The binder covered a mixed surface on the glycerol uptake operon antiterminator regulatory protein from Bacillales: a hydrophobic patch of strands and loops, bordered by acidic, basic and polar groups.

Target sequence: MCIKMERNIIAAIKIPKQIDLAIKYKDNIDSVFLLVGNVQNIKEYVDVFKKENIPVYVHIEMIQGLKLDSYGLTFISKYVKPDGVITTKTNMVTKCKQHNLKTILRSFMIDSEMLKNTIEAAISLKPDILEIMPSTTTYVIKEIKKKTDIPIITGGLVDTIDIFERSLKDGAIAVSTSNSDIWKNK

Starting design, an 89-residue minibinder: DDIEDLSDEELKELMQELIQLAPSGKNYPEIRRLMRKIVKEFIKRNANDDNPYAKRILDGSDDDDDNYDGFIELLDLFFLLNEDDDDDD

The two are predicted to dock like this:
């Protein structure tokens, strides 16, 4: 299972009504990030996208009511069965990989310390993808690529198509956005 | 310098301006503290009152500079709430 990024758009779902909208534009998107859900409904949300053959990744810290111990990760890997997971926590990268989950490390480029920590985590923990936030910090992509071959995506504050296009130009393989104007205007 | 007087758009713009200082490479603890205050104020205004995730993150976050993991959680929620989708809703 690998991420196909031919269209370079990842639809970020932050409220449930965006699920049907993402499906409506499925021909324009490569995958979905589920940023909403709880223990009662997360499998249903994942199954909706799997039924449409849309790869789906779940942000594990945002699943309400789920403790992220070994049992919680088994619930995700063996019951929910997303195509992968998103985490902001470096210690979770190792645990998720041990549970055979494709793992996206989300990082925030708000200062040089966080950039340094992201590069160190990429080298030592080898997540499958790095997500760099906000999307306006694309200058860091070249610095990261000097140190690792891990694919990079951007996300956050994708207010215009120009921001989306700049991420790709600077070397991101895709952009994650809940801005449906981006989904529509491929 | 009163964060509480800024509008949501002014908070977003100030945060983006502070992020632009990141390429300088200098350690500015005052800037990180200001970022933390901006993010907490924005989340307080914009998170659902019944959202236990936001409440836990706000309650567990103080202005302590060495709470790196807590700041990451604040940033994650801040960007979730700030994704511009002036959409058809």
């Amino acid at each position: 299972m690998c991420i196909k990024m031919e269209r370079n758009i990842i639809a970020a779902i932050k409220i449930p009504k965006q699920i049907d909208l993402a499906i409506k534009y499925k021909d324009n998107i490569d995958s979905v990030f589920l940023l909403v859900g709880n223990v009662q409904n997360i499998k249903e949300y994942v199954d909706v996208f799997k039924k449409e053959n849309i790869p789906v990744y779940v942000h594990i810290e945002m699943i309400q009511g789920l403790k992220l111990d070994s049992y919680g990760l088994t619930f995700i890997s063996k019951y929910v069965k997303p195509d992968g997971v998103i985490t902001t926590k470096t210690n979770m990268v190792t645990k998720c990989k041990q549970h055979n989950l494709k793992t996206i490390l989300r990082s925030f480029m708000i200062d040089s310390e966080m950039l340094k920590n992201t590069i160190e985590a990429a080298i030592s923990l080898k997540p499958d993808i790095l997500e760099i936030m906000p999307s306006t910090t694309t200058y860091v992509i070249k610095e990261i690529k000097k140190k690792t071959d891990i694919p990079i995506i951007t996300g956050g504050l994708v207010d215009t198509i120009d921001i989306f296009e700049r991420s790709l130009k600077d070397g991101a393989i895709a952009v994650s956005t809940s801005n449906s104007d981006i989904w529509k205007n491929k | 310098d009163d964060i509480e007087d800024l509008s949501d758009e002014e908070l977003k713009e100030l945060m983006q301006e502070l992020i632009q200082l990141a390429p300088s490479g200098k350690n500015y603890p005052e800037i990180r503290r200001l970022m933390r205050k901006i993010v907490k104020e924005f989340i307080k205004r914009n998170a659902n009152d019944d959202n236990p995730y936001a409440k836990r993150i706000l309650d567990g976050s103080d202005d302590d500079d060495d709470n790196y993991d807590g700041f990451i959680e604040l940033l994650d929620l801040f960007f979730l709430l700030n994704e511009d989708d002036d959409d058809d809703d």

Binder helix 4 lay across target F108, I110 and M114, helix 1 reached target P134 and L157, and helix 2 faced target D111 and E113. All structures were computer models, and all effects on binding were predicted from them, not measured. Each mutant was built from and compared with the parent, the best design up to that point.

## Mutant 1

The takeaway for A22F/F79L/E83I was that predicted binding deteriorated. In helix 4, the smaller L79 lost target P134, and in the following loop I83 could not reproduce glutamate's hydrogen bonds to target T177 and the L157 backbone. F22 in helix 1 added contacts with target I110 and Y139, but the binder shifted, and these gains apparently did not cover the losses.

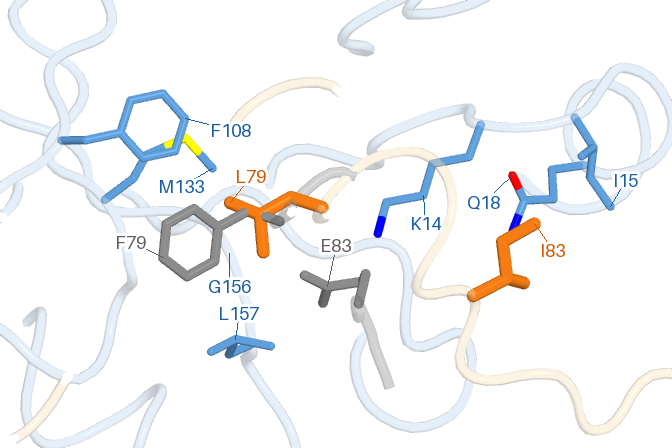
F79L and E83I (old side chains gray, new orange) with target K14, F108, M133 and L157 (blue). Throughout, dashed lines are the polar contacts of just the one model drawn; the description keeps to bonds found in a majority of the models.

## Mutant 2

In the P23M/K40R/D84G mutant, the modelled interaction with the target was strengthened. In helix 1, M23 traded proline's contact with target Y139 for packing against M109, I110, D111 and L115. The loop change D84G removed a negative charge near target D159, while position 40 in helix 2 stayed off the interface. Better packing and less repulsion may both have helped. This mutant became the parent.

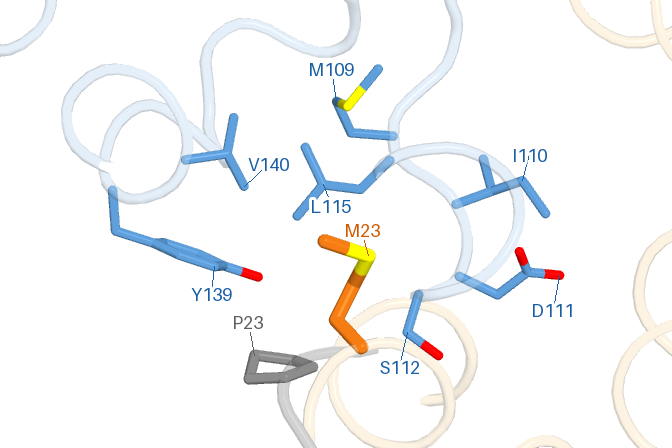
P23M with target M109, I110, D111, L115 and Y139.

## Mutant 3

Y28I/N51F was predicted to come out ahead of the parent. Neither position had previously held a stable contact. Now I28 in helix 2 rested against target D111 and E113, and binder loop residues F51 and D50 met target I15. Widening the interface probably outweighed a few lost contacts at binder M23 and P52. Both changes were carried forward into the new parent.

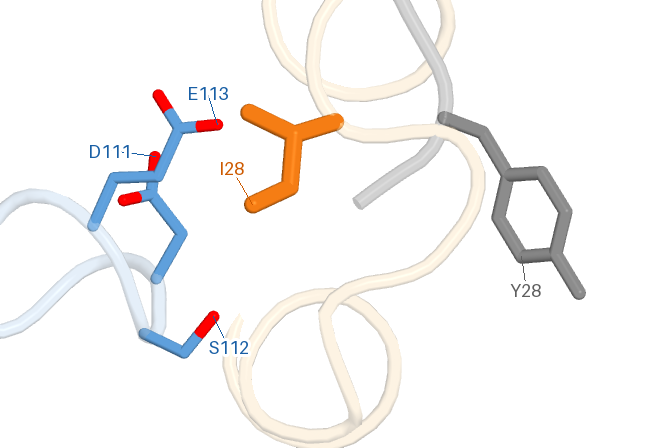
Y28I with target D111, S112 and E113.

## Mutant 4

For G25A/L80P, predicted binding deteriorated sharply. P80 kept a backbone hydrogen bond to target K14 but lost leucine's packing against K14 and L35, and the loop change G25A ended a marginal contact with target S112. Proline tends to distort helices, so its arrival in helix 4 may explain why the binder shifted.

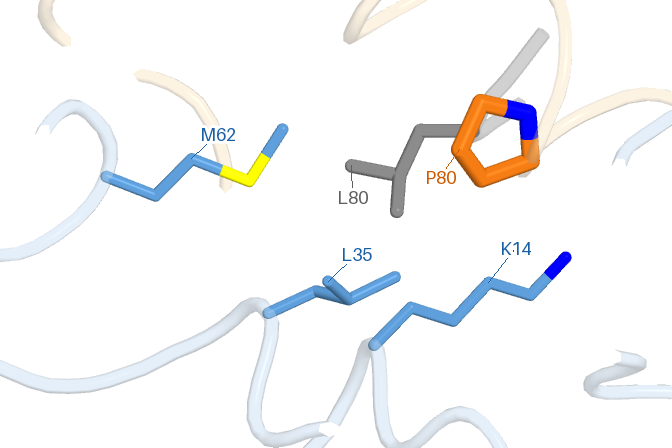
L80P with target K14, L35 and M62.

## Mutant 5

In the A22V/R32A/M35L mutant, the computed interaction was greatly weakened. Helix 2 lost both R32's salt bridges to target D111 and E113 and M35's contact with target I110. V22 still touched target D111 but lacked the backbone hydrogen bond to S112. Together, the changes seem to have loosened the hold on this short stretch.

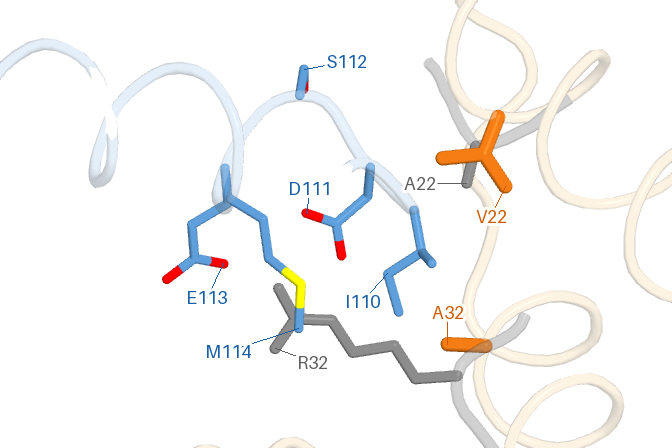
A22V and R32A with target D111, S112 and E113.

## Mutant 6

If tested, I19V/D76G/L81V would be expected to fall far behind the parent. No reliable bound arrangement emerged. In the parent, I19 in helix 1 touched target I110 and P134, while D76 in helix 4 formed a hydrogen bond to target H59 and a salt bridge with R106. Glycine can supply neither bond and destabilizes helices, making it a plausible cause. L81 had only grazed target K14.

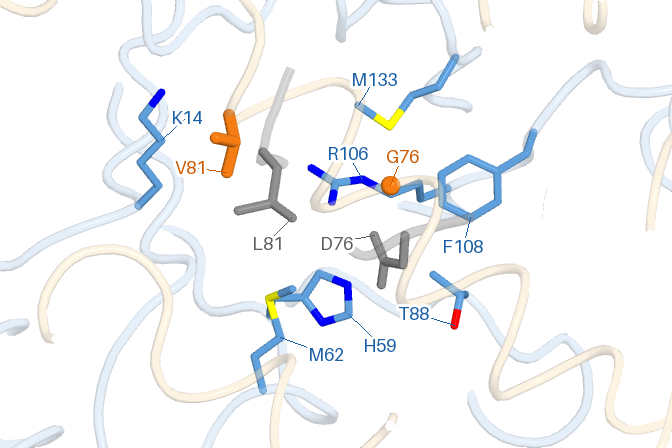
D76G and L81V with target K14, H59, R106 and F108.

## Mutant 7

The takeaway for R32Q/D76L/N82T was a large drop in predicted binding. Q32 offered a hydrogen bond to target D111 in place of arginine's salt bridges. L76 packed against target H59, M62, R106 and F108 without pairing with their polar groups, and T82 in helix 4 drew back from target L157. Neutral contacts appeared to be poor substitutes for complementary charges.

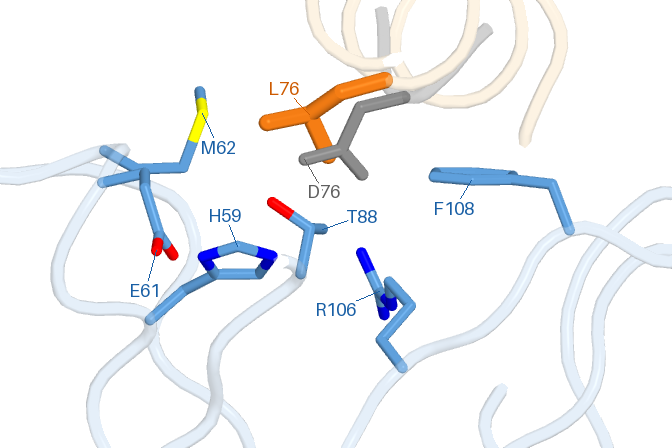
D76L with target H59, M62, R106 and F108.

## Mutant 8

In the K12D/L80I/L81A mutant, the predicted interaction was severely weakened, and the binder could not be placed with confidence. K12 in helix 1 had paired with target D159, which aspartate would probably repel. Isoleucine branches closer to the backbone than leucine and may have fitted target K14 and L35 less well. Position 81 had little contact to lose.

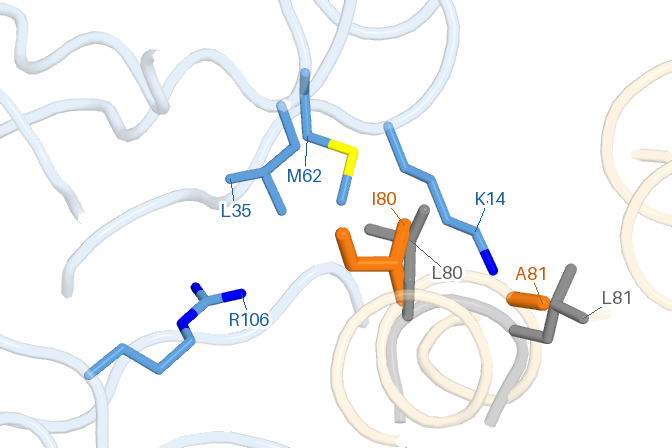
L80I and L81A with target K14, L35 and M62.

## Mutant 9

Y68E/D89N was predicted to finish level with the parent, which was retained. In helix 4, E68 still leaned against target M114 as tyrosine had, although binder I72 lost that contact. The terminal residue 89 stayed clear of the target. An aromatic ring thus seemed dispensable at position 68.

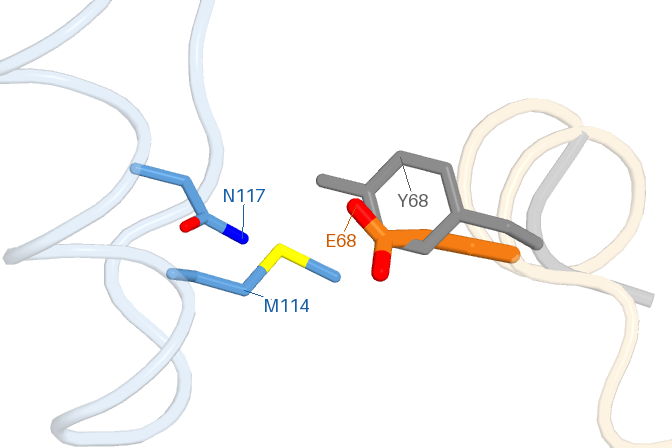
Y68E with target M114 and N117.

## Mutant 10

For Q16L/N67D, predicted binding held steady, and neither change was kept. In helix 1, L16 gave up glutamine's hydrogen bond to target T136 and only brushed P134, T136 and L157. Binder loop position 67 made no lasting contact either way. The hydrogen bond may have been worth little, as is common when water can replace a partner.

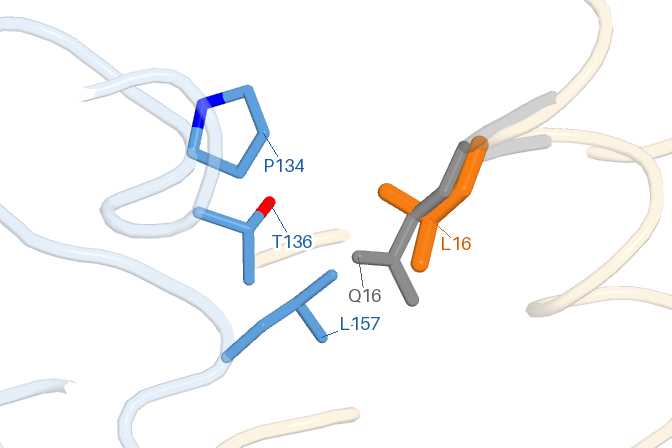
Q16L with target P134, T136 and L157.

## Mutant 11

In the R32E/F71R/D86N mutant, the modelled interaction was much weaker. Reversing the charge at position 32 removed the salt bridges to target D111 and E113. R71 in helix 4 formed its own bridge to target D111, but sacrificed phenylalanine's packing against I110 and M114. Neutralizing binder loop residue D86 near target D181 apparently could not compensate.

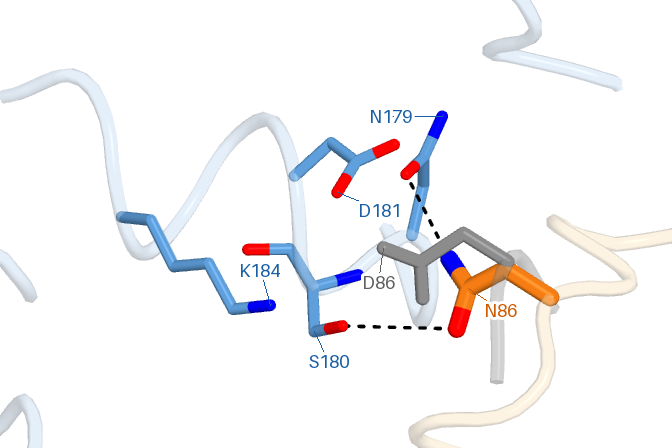
D86N with target N179, S180 and D181.

## Mutant 12

If tested, I19N/F79Y would be expected to come out about even with the parent. Y79 preserved the ring's contacts with target F108, M133, P134 and L157. N19 lost target P134 but hydrogen-bonded to the backbone of M109 and I110, perhaps offsetting other losses, including binder K12's salt bridge. The parent stayed unchanged.

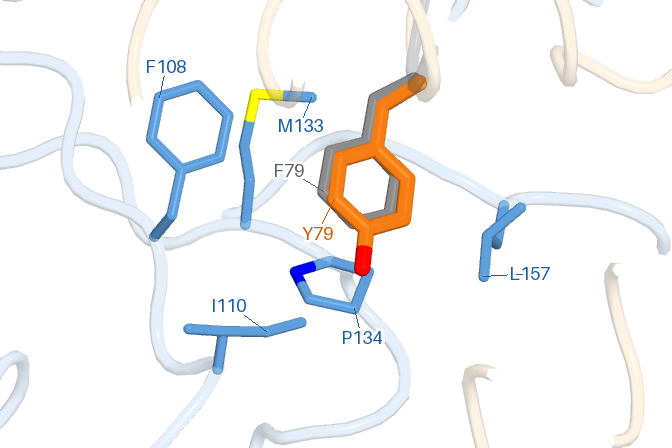
F79Y with target F108, M133, P134 and L157.

## Mutant 13

The takeaway for K12A/F71E/E83T was that predicted binding deteriorated greatly. Without a trustworthy model of the complex, only the parent's contacts offered clues. A12 could not pair with target D159, and E71 put a charge where a ring had covered target I110 and M114. T83 was probably too short for glutamate's hydrogen bonds to target G156, T177 and S178.

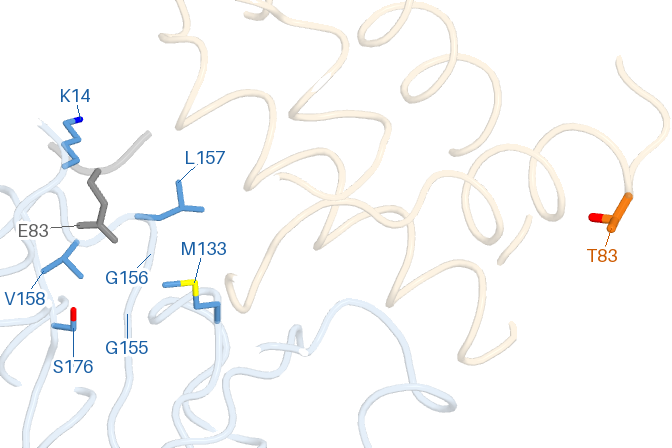
E83T, with the mutant laid onto the parent's pose, near target K14, G156 and L157.

## Mutant 14

In the I72M/L80A mutant, the computed interaction was weakened. In helix 4, M72 kept target F108 and M114 but lost T88, while A80 retained only its backbone hydrogen bond to target K14. Binder D50 and F51 also left target I15 as their neighbours moved onto target M62. Thinner packing along helix 4 was a likely cause.

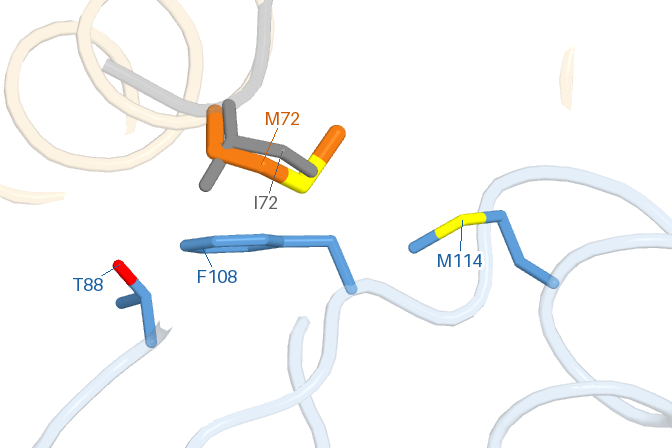
I72M with target T88, F108 and M114.

## Mutant 15

I19V/R32F/F79D was predicted to land far behind the parent, and its placement on the target was uncertain. F32 lacked the charge to pair with target D111 and E113, and V19 shortened a side chain that had touched target I110 and P134. D79 would have brought a carboxylate to the hydrophobic patch around target F108, probably at a high cost in shedding water.

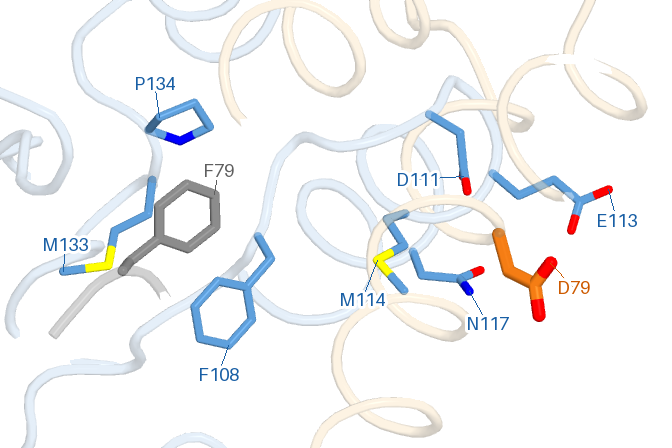
F79D, with the mutant laid onto the parent's pose, near target F108, M133 and P134.

## Mutant 16

For R32M/Y68I/D76E, predicted binding fell steeply. E76 preserved the hydrogen bond to target H59 and the salt bridge with R106. However, M32 only skimmed target I110 and D111, and both I68 and F71 lost target M114. The missing arginine salt bridges were a plausible explanation, though a cost from the longer acid at position 76 could not be excluded.

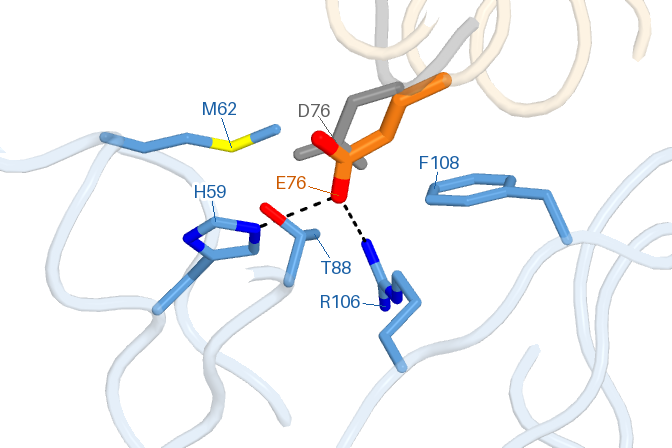
D76E with target H59, M62, R106 and F108.

## Mutant 17

In the M23Y/R56H/D76F mutant, the predicted interaction was greatly weakened, with no dependable bound structure. F76 would have placed a bulky, uncharged ring where aspartate had paired with target H59 and R106. Tyrosine may also have fitted target M109 and D111 less readily than flexible methionine. R56 in helix 3 had scarcely reached target Q64.

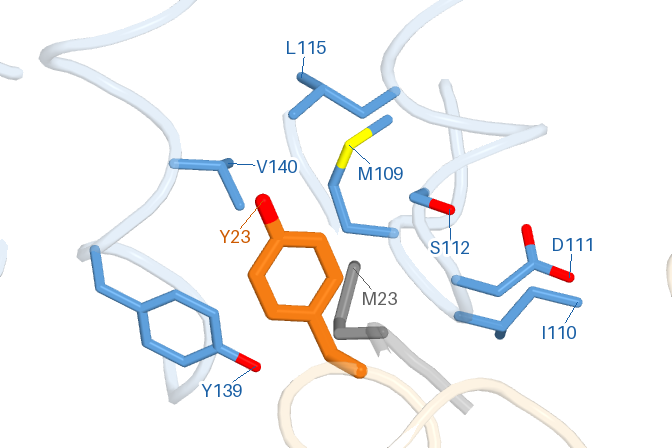
M23Y with target M109, I110, D111 and Y139.

## Mutant 18

If tested, F71Y/F79E/E83R would be expected to trail the parent by a wide margin. E79 gained a salt bridge with target K14 but left F108, P134 and L157. R83 exchanged glutamate's hydrogen bonds for a contact with target I15, and Y71 kept target I110 but lost M114. The binder shifted, probably because hydrophobic and polar anchors were disturbed together.

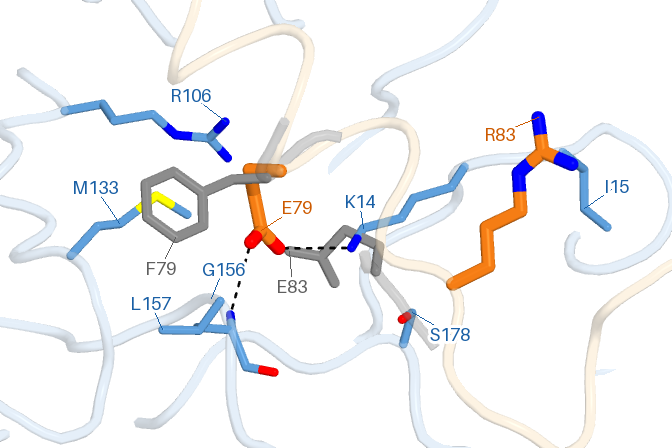
E83R and F79E, with the parent laid onto the new pose, near target K14, I15, M133 and L157.

## What the predictions favor

The best design overall was mutant 3, which carried P23M/Y28I/K40R/N51F/D84G. It had a confidently modelled interface and was predicted to bind better than the start.

Final sequence: DDIEDLSDEELKELMQELIQLAMSGKNIPEIRRLMRKIVREFIKRNANDDFPYAKRILDGSDDDDDNYDGFIELLDLFFLLNEGDDDDD

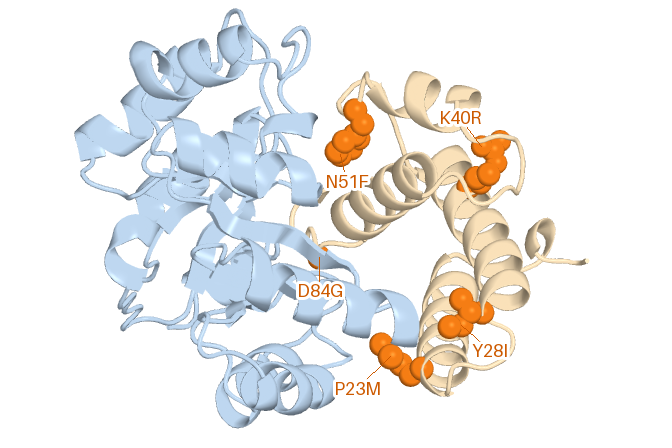
The final complex, with the target pale blue, the binder pale orange and side chains that differ from the start as orange spheres.

Because every mutant combined changes, the preferences of single positions remained inferences. The predictions favored a hydrophobic face on helix 4, made of F71, I72, L75, an aromatic ring at 79 and L80. Around it, they favored R32 against target D111 and E113, D76 against target H59 and R106, and E83 hydrogen-bonded to target G156, T177 and S178. At the edges, gains came with nonpolar side chains at binder positions 23, 28 and 51 and with removal of the acid at 84. Binder positions 16, 19 and 68 each tolerated a change in polarity, although both I19V mutants fared poorly, as did both that replaced K12.

The predictions argued against putting charges at binder positions 71 or 79, replacing leucine at 80, or removing the charges at 32, 76 or 83. Above all, they favored extending the interface while keeping its hydrophobic centre and the surrounding polar pairs intact.